The target is 6,7-dimethyl-8-ribityllumazine synthase from Gammaproteobacteria, an enzyme of riboflavin biosynthesis. The binder is a 125-residue nanobody.

Target sequence: MAIRELAPRRPGRGIRIGIAAAEFNRFITDQLLEGALDALRRAGVDDDAITLAWVPGAYELPLAADRLLAAGCDGVVTLGAVIRGGTPHFDYVAGECASGCMRVGLDHGKPVVFGVLTTDTIEQALERAAVDEGNKGYDVTNGLLQMIALVDELTPGEGGNE

Starting nanobody: QVQLVETGGGLVQAGGSLRLSCAASGRTSSIKIMAWFRQAPGTEREFVALINRGGKAYYADSVKGRFVISRDNDKNMAYLQMNSLKSEDTAIYYCGAIVPEPGPGGYYSRGKLYWGQGTQVTVSS

The site spans a helical stretch of the target around F27 to E34, another around I122 to R128, the loop from A130 to G134, and the helix that follows. It is rich in acidic side chains, with hydrophobic ones such as F27, I122, L126 and V131 among them. The starting nanobody meets it with all three CDR loops and with framework residues F37, F47 and W115.

All structures and binding effects here are computed, not measured, and may be mistaken. Numbering runs sequentially along each chain and follows no antibody scheme. Each variant is made from, and compared with, the best design so far, called the template. Mutations always refer to the binder.

## Variant 1: L113M

With L113M in CDR3, the nanobody is predicted to bind more tightly. Methionine keeps the contacts that leucine made, lying against target E123 and E127 and hydrogen bonding to E127 through its backbone. Elsewhere, binder K32 gains a salt bridge to target E34, and binder I98 comes against E127. The unbranched, flexible methionine may let its neighbours settle better, though its own contacts do not explain the gain. L113M enters the template.

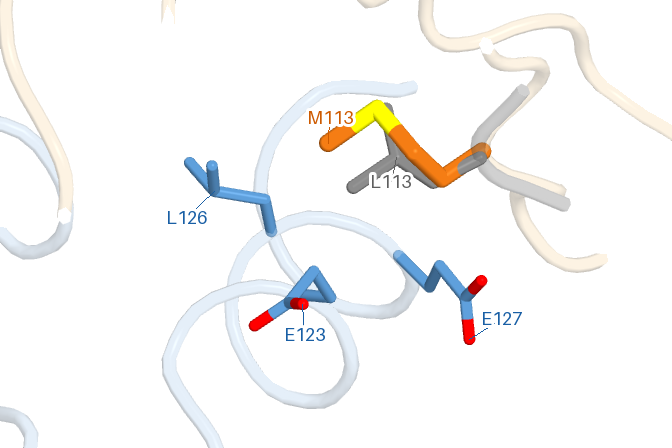
L113M beside target E123, L126 and E127, with the old side chain in gray, the new one in orange and target residues in blue. Here and below, any dashes link polar atoms that lie close in one sampled model; the text counts only contacts that most of the models share.

## Variant 2: I33L, I98L, S109L, G111W

Combining I33L in CDR1 with I98L, S109L and G111W in CDR3 sharply decreases predicted affinity. No reliable bound arrangement emerges, so only the old contacts can guide us. In the template, I33 touches target A130, I98 rests on L126, E127 and A130, and S109 hydrogen bonds to the backbone of E133. Binder G111 makes a backbone-to-backbone hydrogen bond with target E127. A tryptophan could crowd that close approach, but any of the four mutations may contribute. The template stays as it is.

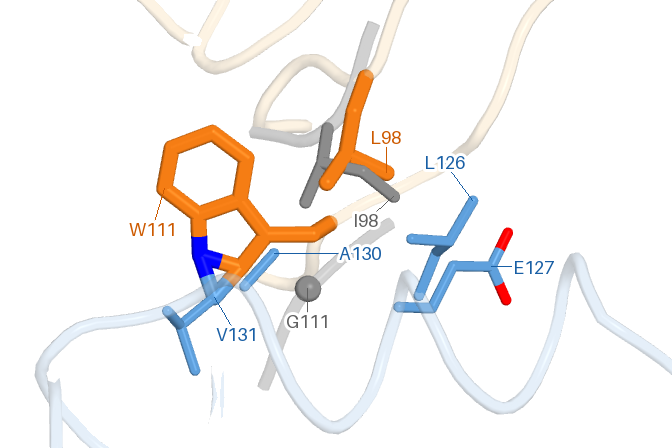
I98L and G111W near target L126, E127, A130 and V131.

## Variant 3: I98F, R110K, G111K, M113R

The CDR3 mutations I98F, R110K, G111K and M113R give a nanobody predicted to bind far worse. Again the complex cannot be modelled with confidence. R110 only grazed the target, but I98, G111 and M113 all held target E127, through packing or backbone hydrogen bonds. Adding positive charge beside a glutamate sounds attractive, yet larger side chains may disturb the fit that those backbone bonds need. None of the four is kept.

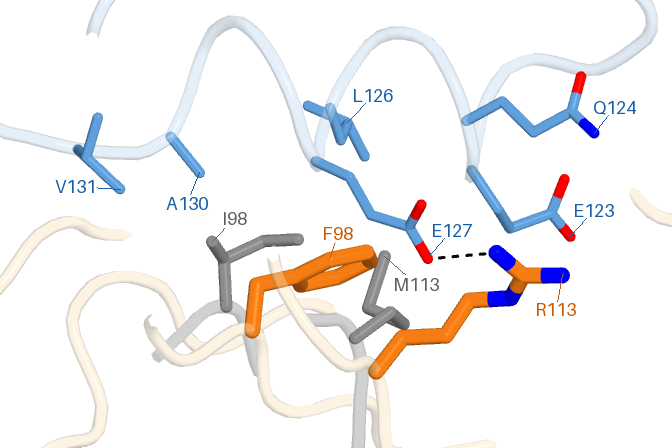
I98F and M113R with target E123, Q124, L126, E127, A130 and V131.

## Variant 4: K32L

On its own, K32L in CDR1 is predicted to bind more weakly. The lysine formed salt bridges with target E34 and D132, hydrogen bonded to the backbone of V131, and leaned on A130 and V131. Leucine retains only the packing on V131. Binder K56 shifts its salt bridge from D30 to E34, but nothing replaces the bridge to D132. The likely cost is the loss of a positive partner for this acidic patch. The template keeps K32.

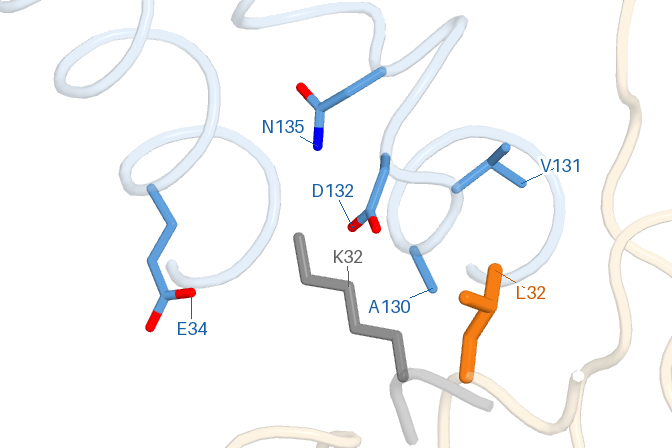
K32L among target E34, A130, V131, D132 and N135.

## Variant 5: I33T, Y58R, S109D, G111Y

Predicted affinity falls steeply with I33T in CDR1, Y58R in CDR2, and S109D and G111Y in CDR3. The model finds no convincing placement for this binder. Y58 had covered target F27 and D30 and hydrogen bonded to D30, a role that arginine may fill poorly. The variant also makes the residue touching A130 more polar, brings an acid near target E133, and puts a ring at position 111. These effects cannot be separated, and the template is unchanged.

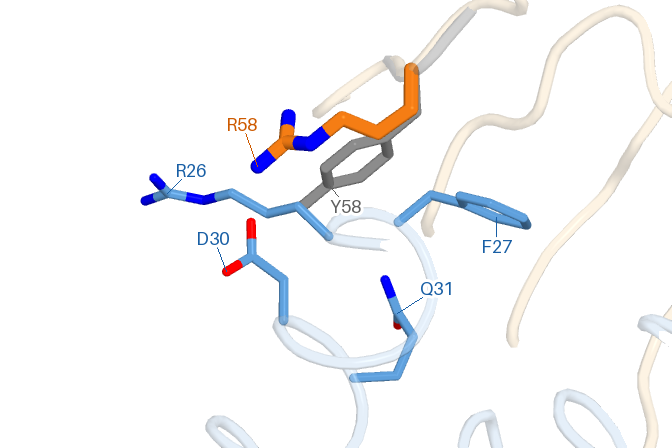
Y58R near target R26, F27, D30 and Q31, with the variant laid onto the earlier design's pose.

## Variant 6: K32L, I33L, G54R, R110K

Together, K32L and I33L in CDR1, G54R in CDR2 and R110K in CDR3 are predicted to bind better. L32 gives up the lysine's polar bonds but packs against target A130 and V131, while L33 reaches L126 as well as A130. Where G54 had no lasting contact, R54 forms salt bridges with target E34 and D132. K110 settles against target R128, and binder Y58 gains a hydrogen bond to E34.

Compare this with variant 4, where K32L alone lowered predicted affinity. R54 now pairs with the same two acids that K32 served, which plausibly frees position 32 to be hydrophobic. That remains an inference, since G54R is not tested alone. All four mutations join the template.

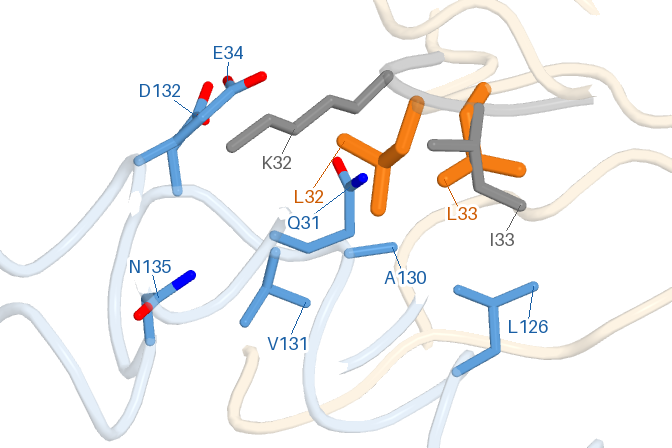
K32L and I33L with target Q31, E34, L126, A130, V131, D132 and N135.

## Variant 7: L50N, Y108N

Predicted affinity increases with L50N in CDR2 and Y108N in CDR3. L50 sat against target F27 and Q31, whereas N50 hydrogen bonds to Q31, a natural pairing of two amides. Position 108 has no persistent target contact before or after. Nearby, binder F37 moves from F27 to I122 and E123, and L32 trades V131 for E133. The new hydrogen bond is the most visible explanation, although Y108N could act through the shape of the loop. Both are carried forward.

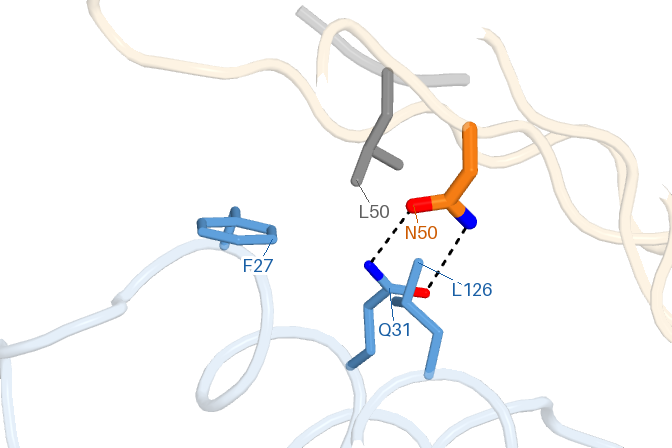
L50N beside target F27, Q31 and L126.

## Variant 8: R53G, Y58F, Y107D, G111Q

A variant carrying R53G and Y58F in CDR2 and Y107D and G111Q in CDR3 is predicted to bind much more weakly. Glycine at 53 loses the salt bridge to target D132. F58 still covers D30 and Q31, but lacks the hydroxyl that bonded to E34. D107 leaves the tyrosine's place on D139 and V140, and Q111 bonds to the backbone of E133 instead of E127. With four interactions disturbed at once, no single culprit stands out. The template is retained.

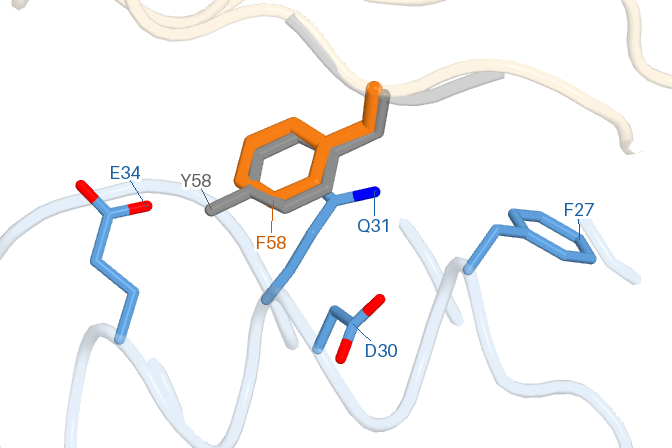
Y58F with target F27, D30, Q31 and E34.

## Variant 9: L33V

Shortening a CDR1 side chain with L33V decreases predicted affinity. Valine still touches target A130, so the visible differences lie elsewhere. Binder L32 slips from A130 and E133 to V131, and binder N52 loses its hydrogen bond to E34. A smaller residue that branches next to the backbone may support the surrounding loops less well. L33 stays.

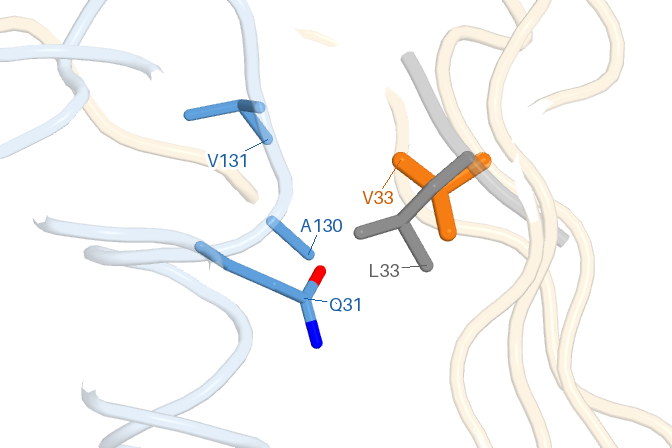
L33V near target Q31, A130 and V131.

## Variant 10: R53F, Y107K

The pair R53F in CDR2 and Y107K in CDR3 is predicted to bind far worse. R53 packed against target D132 and formed a salt bridge with it, and Y107 lay on D139 and V140. Neither replacement keeps a steady contact. Phenylalanine has no charge to offer D132, and lysine finds no salt bridge to D139 despite its complementary charge. Both mutations are dropped.

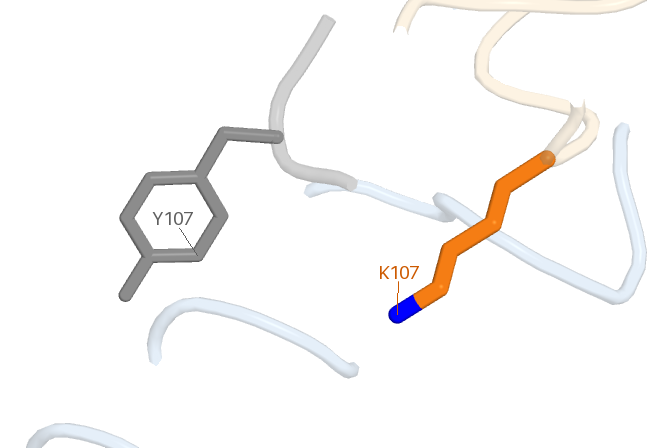
Y107K, with the old binder laid onto the new pose and no target residue close enough to be drawn.

## Variant 11: L32R, R53S, S109E, K110R

With L32R in CDR1, R53S in CDR2, and S109E and K110R in CDR3, predicted affinity drops substantially. R32 touches target V131 without recovering the salt bridges that lysine once made there. S53 hydrogen bonds to D132 but cannot pair with its charge. E109 and R110 make no stable contacts, so the packing on target R128 disappears, and binder R54 also loses a salt bridge that it makes with D38 in the template. Weaker charge pairing probably contributes. The template does not change.

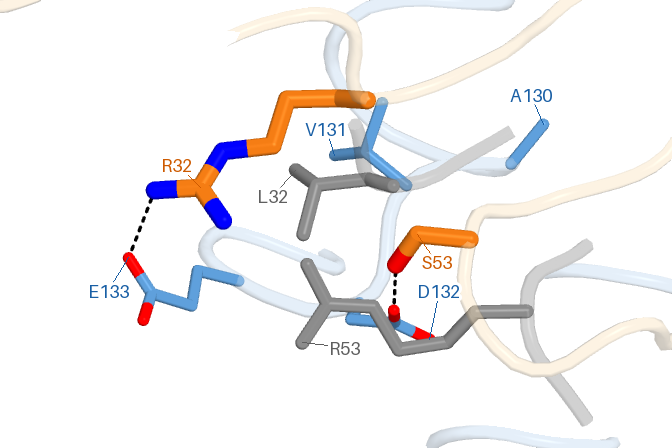
L32R and R53S beside target A130, V131, D132 and E133.

## Variant 12: N50V, R53K, R54H, Y107R

N50V, R53K and R54H in CDR2, along with Y107R in CDR3, leave the nanobody predicted to bind much less tightly. V50 packs on target F27 in place of the hydrogen bond to Q31. K53 only brushes D132, H54 loses the arginine's salt bridges to D38 and D132, and R107 scarcely reaches G134 and D139. Lysine keeps the charge at 53 but not the bridge, suggesting that arginine's reach and broad guanidinium group matter, although the accompanying mutations cloud the comparison. None is adopted.

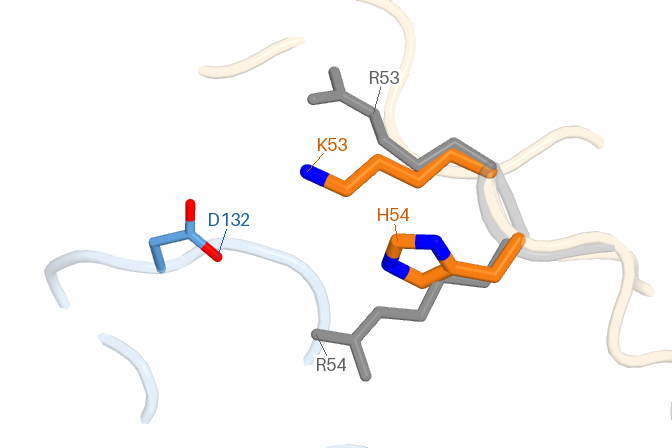
R54H and R53K near target D132, with the old binder laid onto the new pose.

## Variant 13: N52T, Y58L, Y107F, G111I

The set of N52T and Y58L in CDR2 and Y107F and G111I in CDR3 is predicted to bind worse. The nanobody also docks differently. T52 hydrogen bonds to target E127, where N52 had bonded to E34, and L58 spreads over Q31, E34 and A130 to D132. I111 leaves E127 for N25, F27 and I122, while F107 barely meets G85. These contacts belong to another arrangement, so they say little about how each mutation would fit the original one. The template stands.

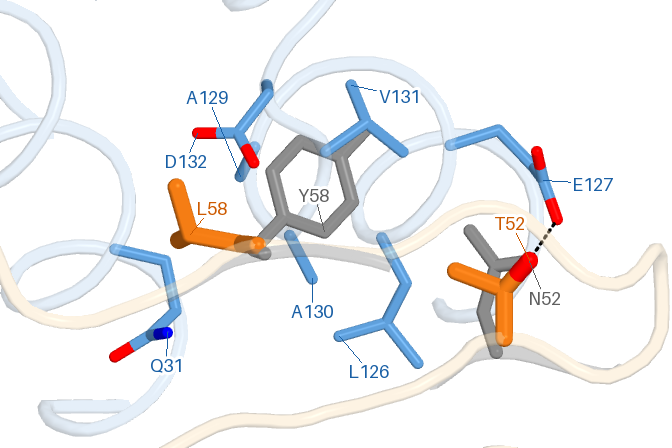
Y58L and N52T with target Q31, L126, E127 and A129 to D132, with the old binder laid onto the new pose.

## Variant 14: Y107D

Taken alone, Y107D in CDR3 is predicted to bind more weakly. The tyrosine's packing on target D139 and V140 vanishes, and binder L32 and P100 both lose touch with E133. Aspartate is short and could be repelled by D139, but lysine and arginine also failed to hold this spot, so charge is unlikely to be the whole story. The decrease is smaller than in variant 8, implying that the other mutations there added to the loss. Y107 remains.

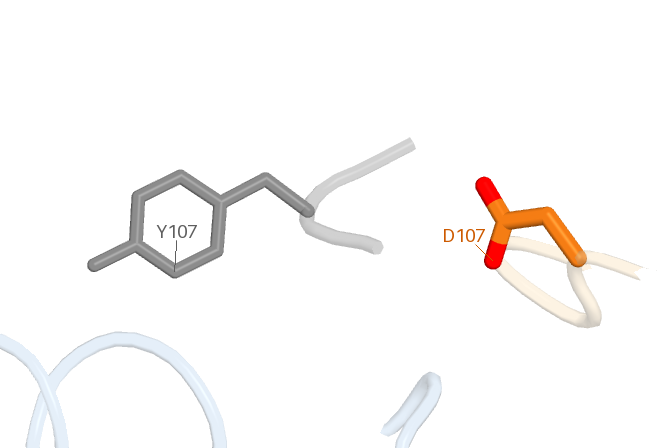
Y107D, with the old binder laid onto the new pose and no target residue near enough to appear.

## Variant 15: L33I, I98L

Swapping isomers with L33I in CDR1 and I98L in CDR3 greatly decreases predicted affinity. I33 still contacts target A130, but L98 keeps only E127 and loses L126. As with L33V, binder L32 slides to V131 and N52 loses its bond to E34. Side-chain volume is unchanged, so the position of the branch seems to matter, though the two mutations cannot be judged separately. Neither is kept.

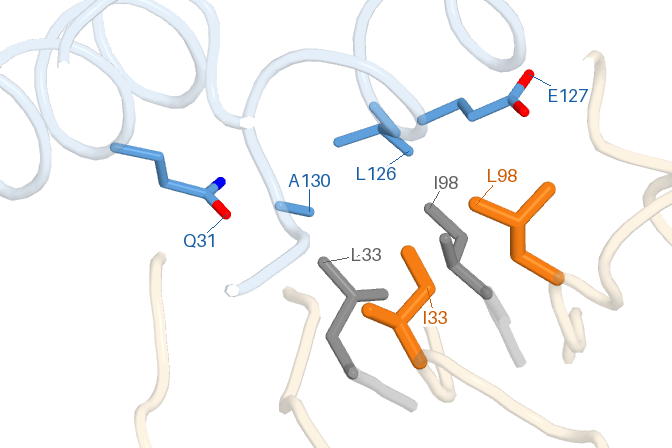
I98L and L33I with target Q31, L126, E127 and A130.

## The resulting design

The best design is variant 7, which carries K32L, I33L, L50N, G54R, Y108N, R110K and L113M. It is predicted to bind far more tightly than the starting nanobody, and its interface is modelled with confidence.

Final nanobody: QVQLVETGGGLVQAGGSLRLSCAASGRTSSILLMAWFRQAPGTEREFVANINRRGKAYYADSVKGRFVISRDNDKNMAYLQMNSLKSEDTAIYYCGAIVPEPGPGGYNSKGKMYWGQGTQVTVSS

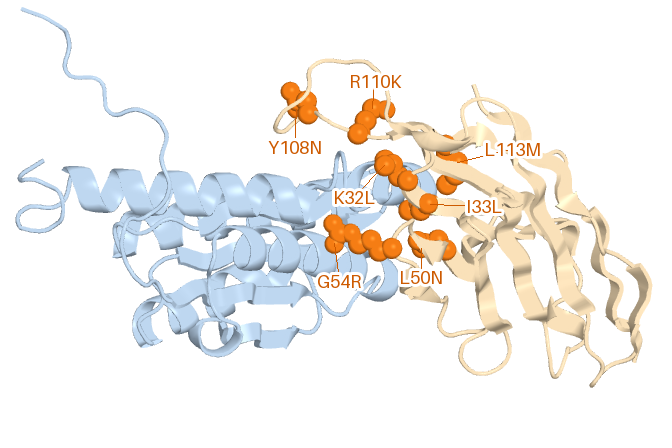
The whole final complex, with the target in pale blue, the binder in pale orange and side chains that differ from the start as orange spheres.

## What this target wants

The predictions favor a hydrophobic face against target F27, I122, E123, L126 and E127, supplied by binder F37, F47, I98, M113 and W115. Leucines at 32 and 33 cover the region around target A130, and Y107 lies on D139 and V140. Backbone hydrogen bonds from binder positions 111 and 113 hold target E127.

On the polar side, they favor arginines at 53 and 54 facing target D132, with R54 also reaching D38. Binder N50 hydrogen bonds to target Q31, and N52 and Y58 to E34.

The predictions argue against removing a positive partner of the acidic patch without supplying another, shortening L33 to valine, or putting a charged residue at 107. Every variant that replaces R53, Y58, I98 or G111 is also predicted to bind worse. Those positions only ever change alongside others, so keeping them, including the small glycine at 111, is a sensible precaution whose individual benefits remain uncertain.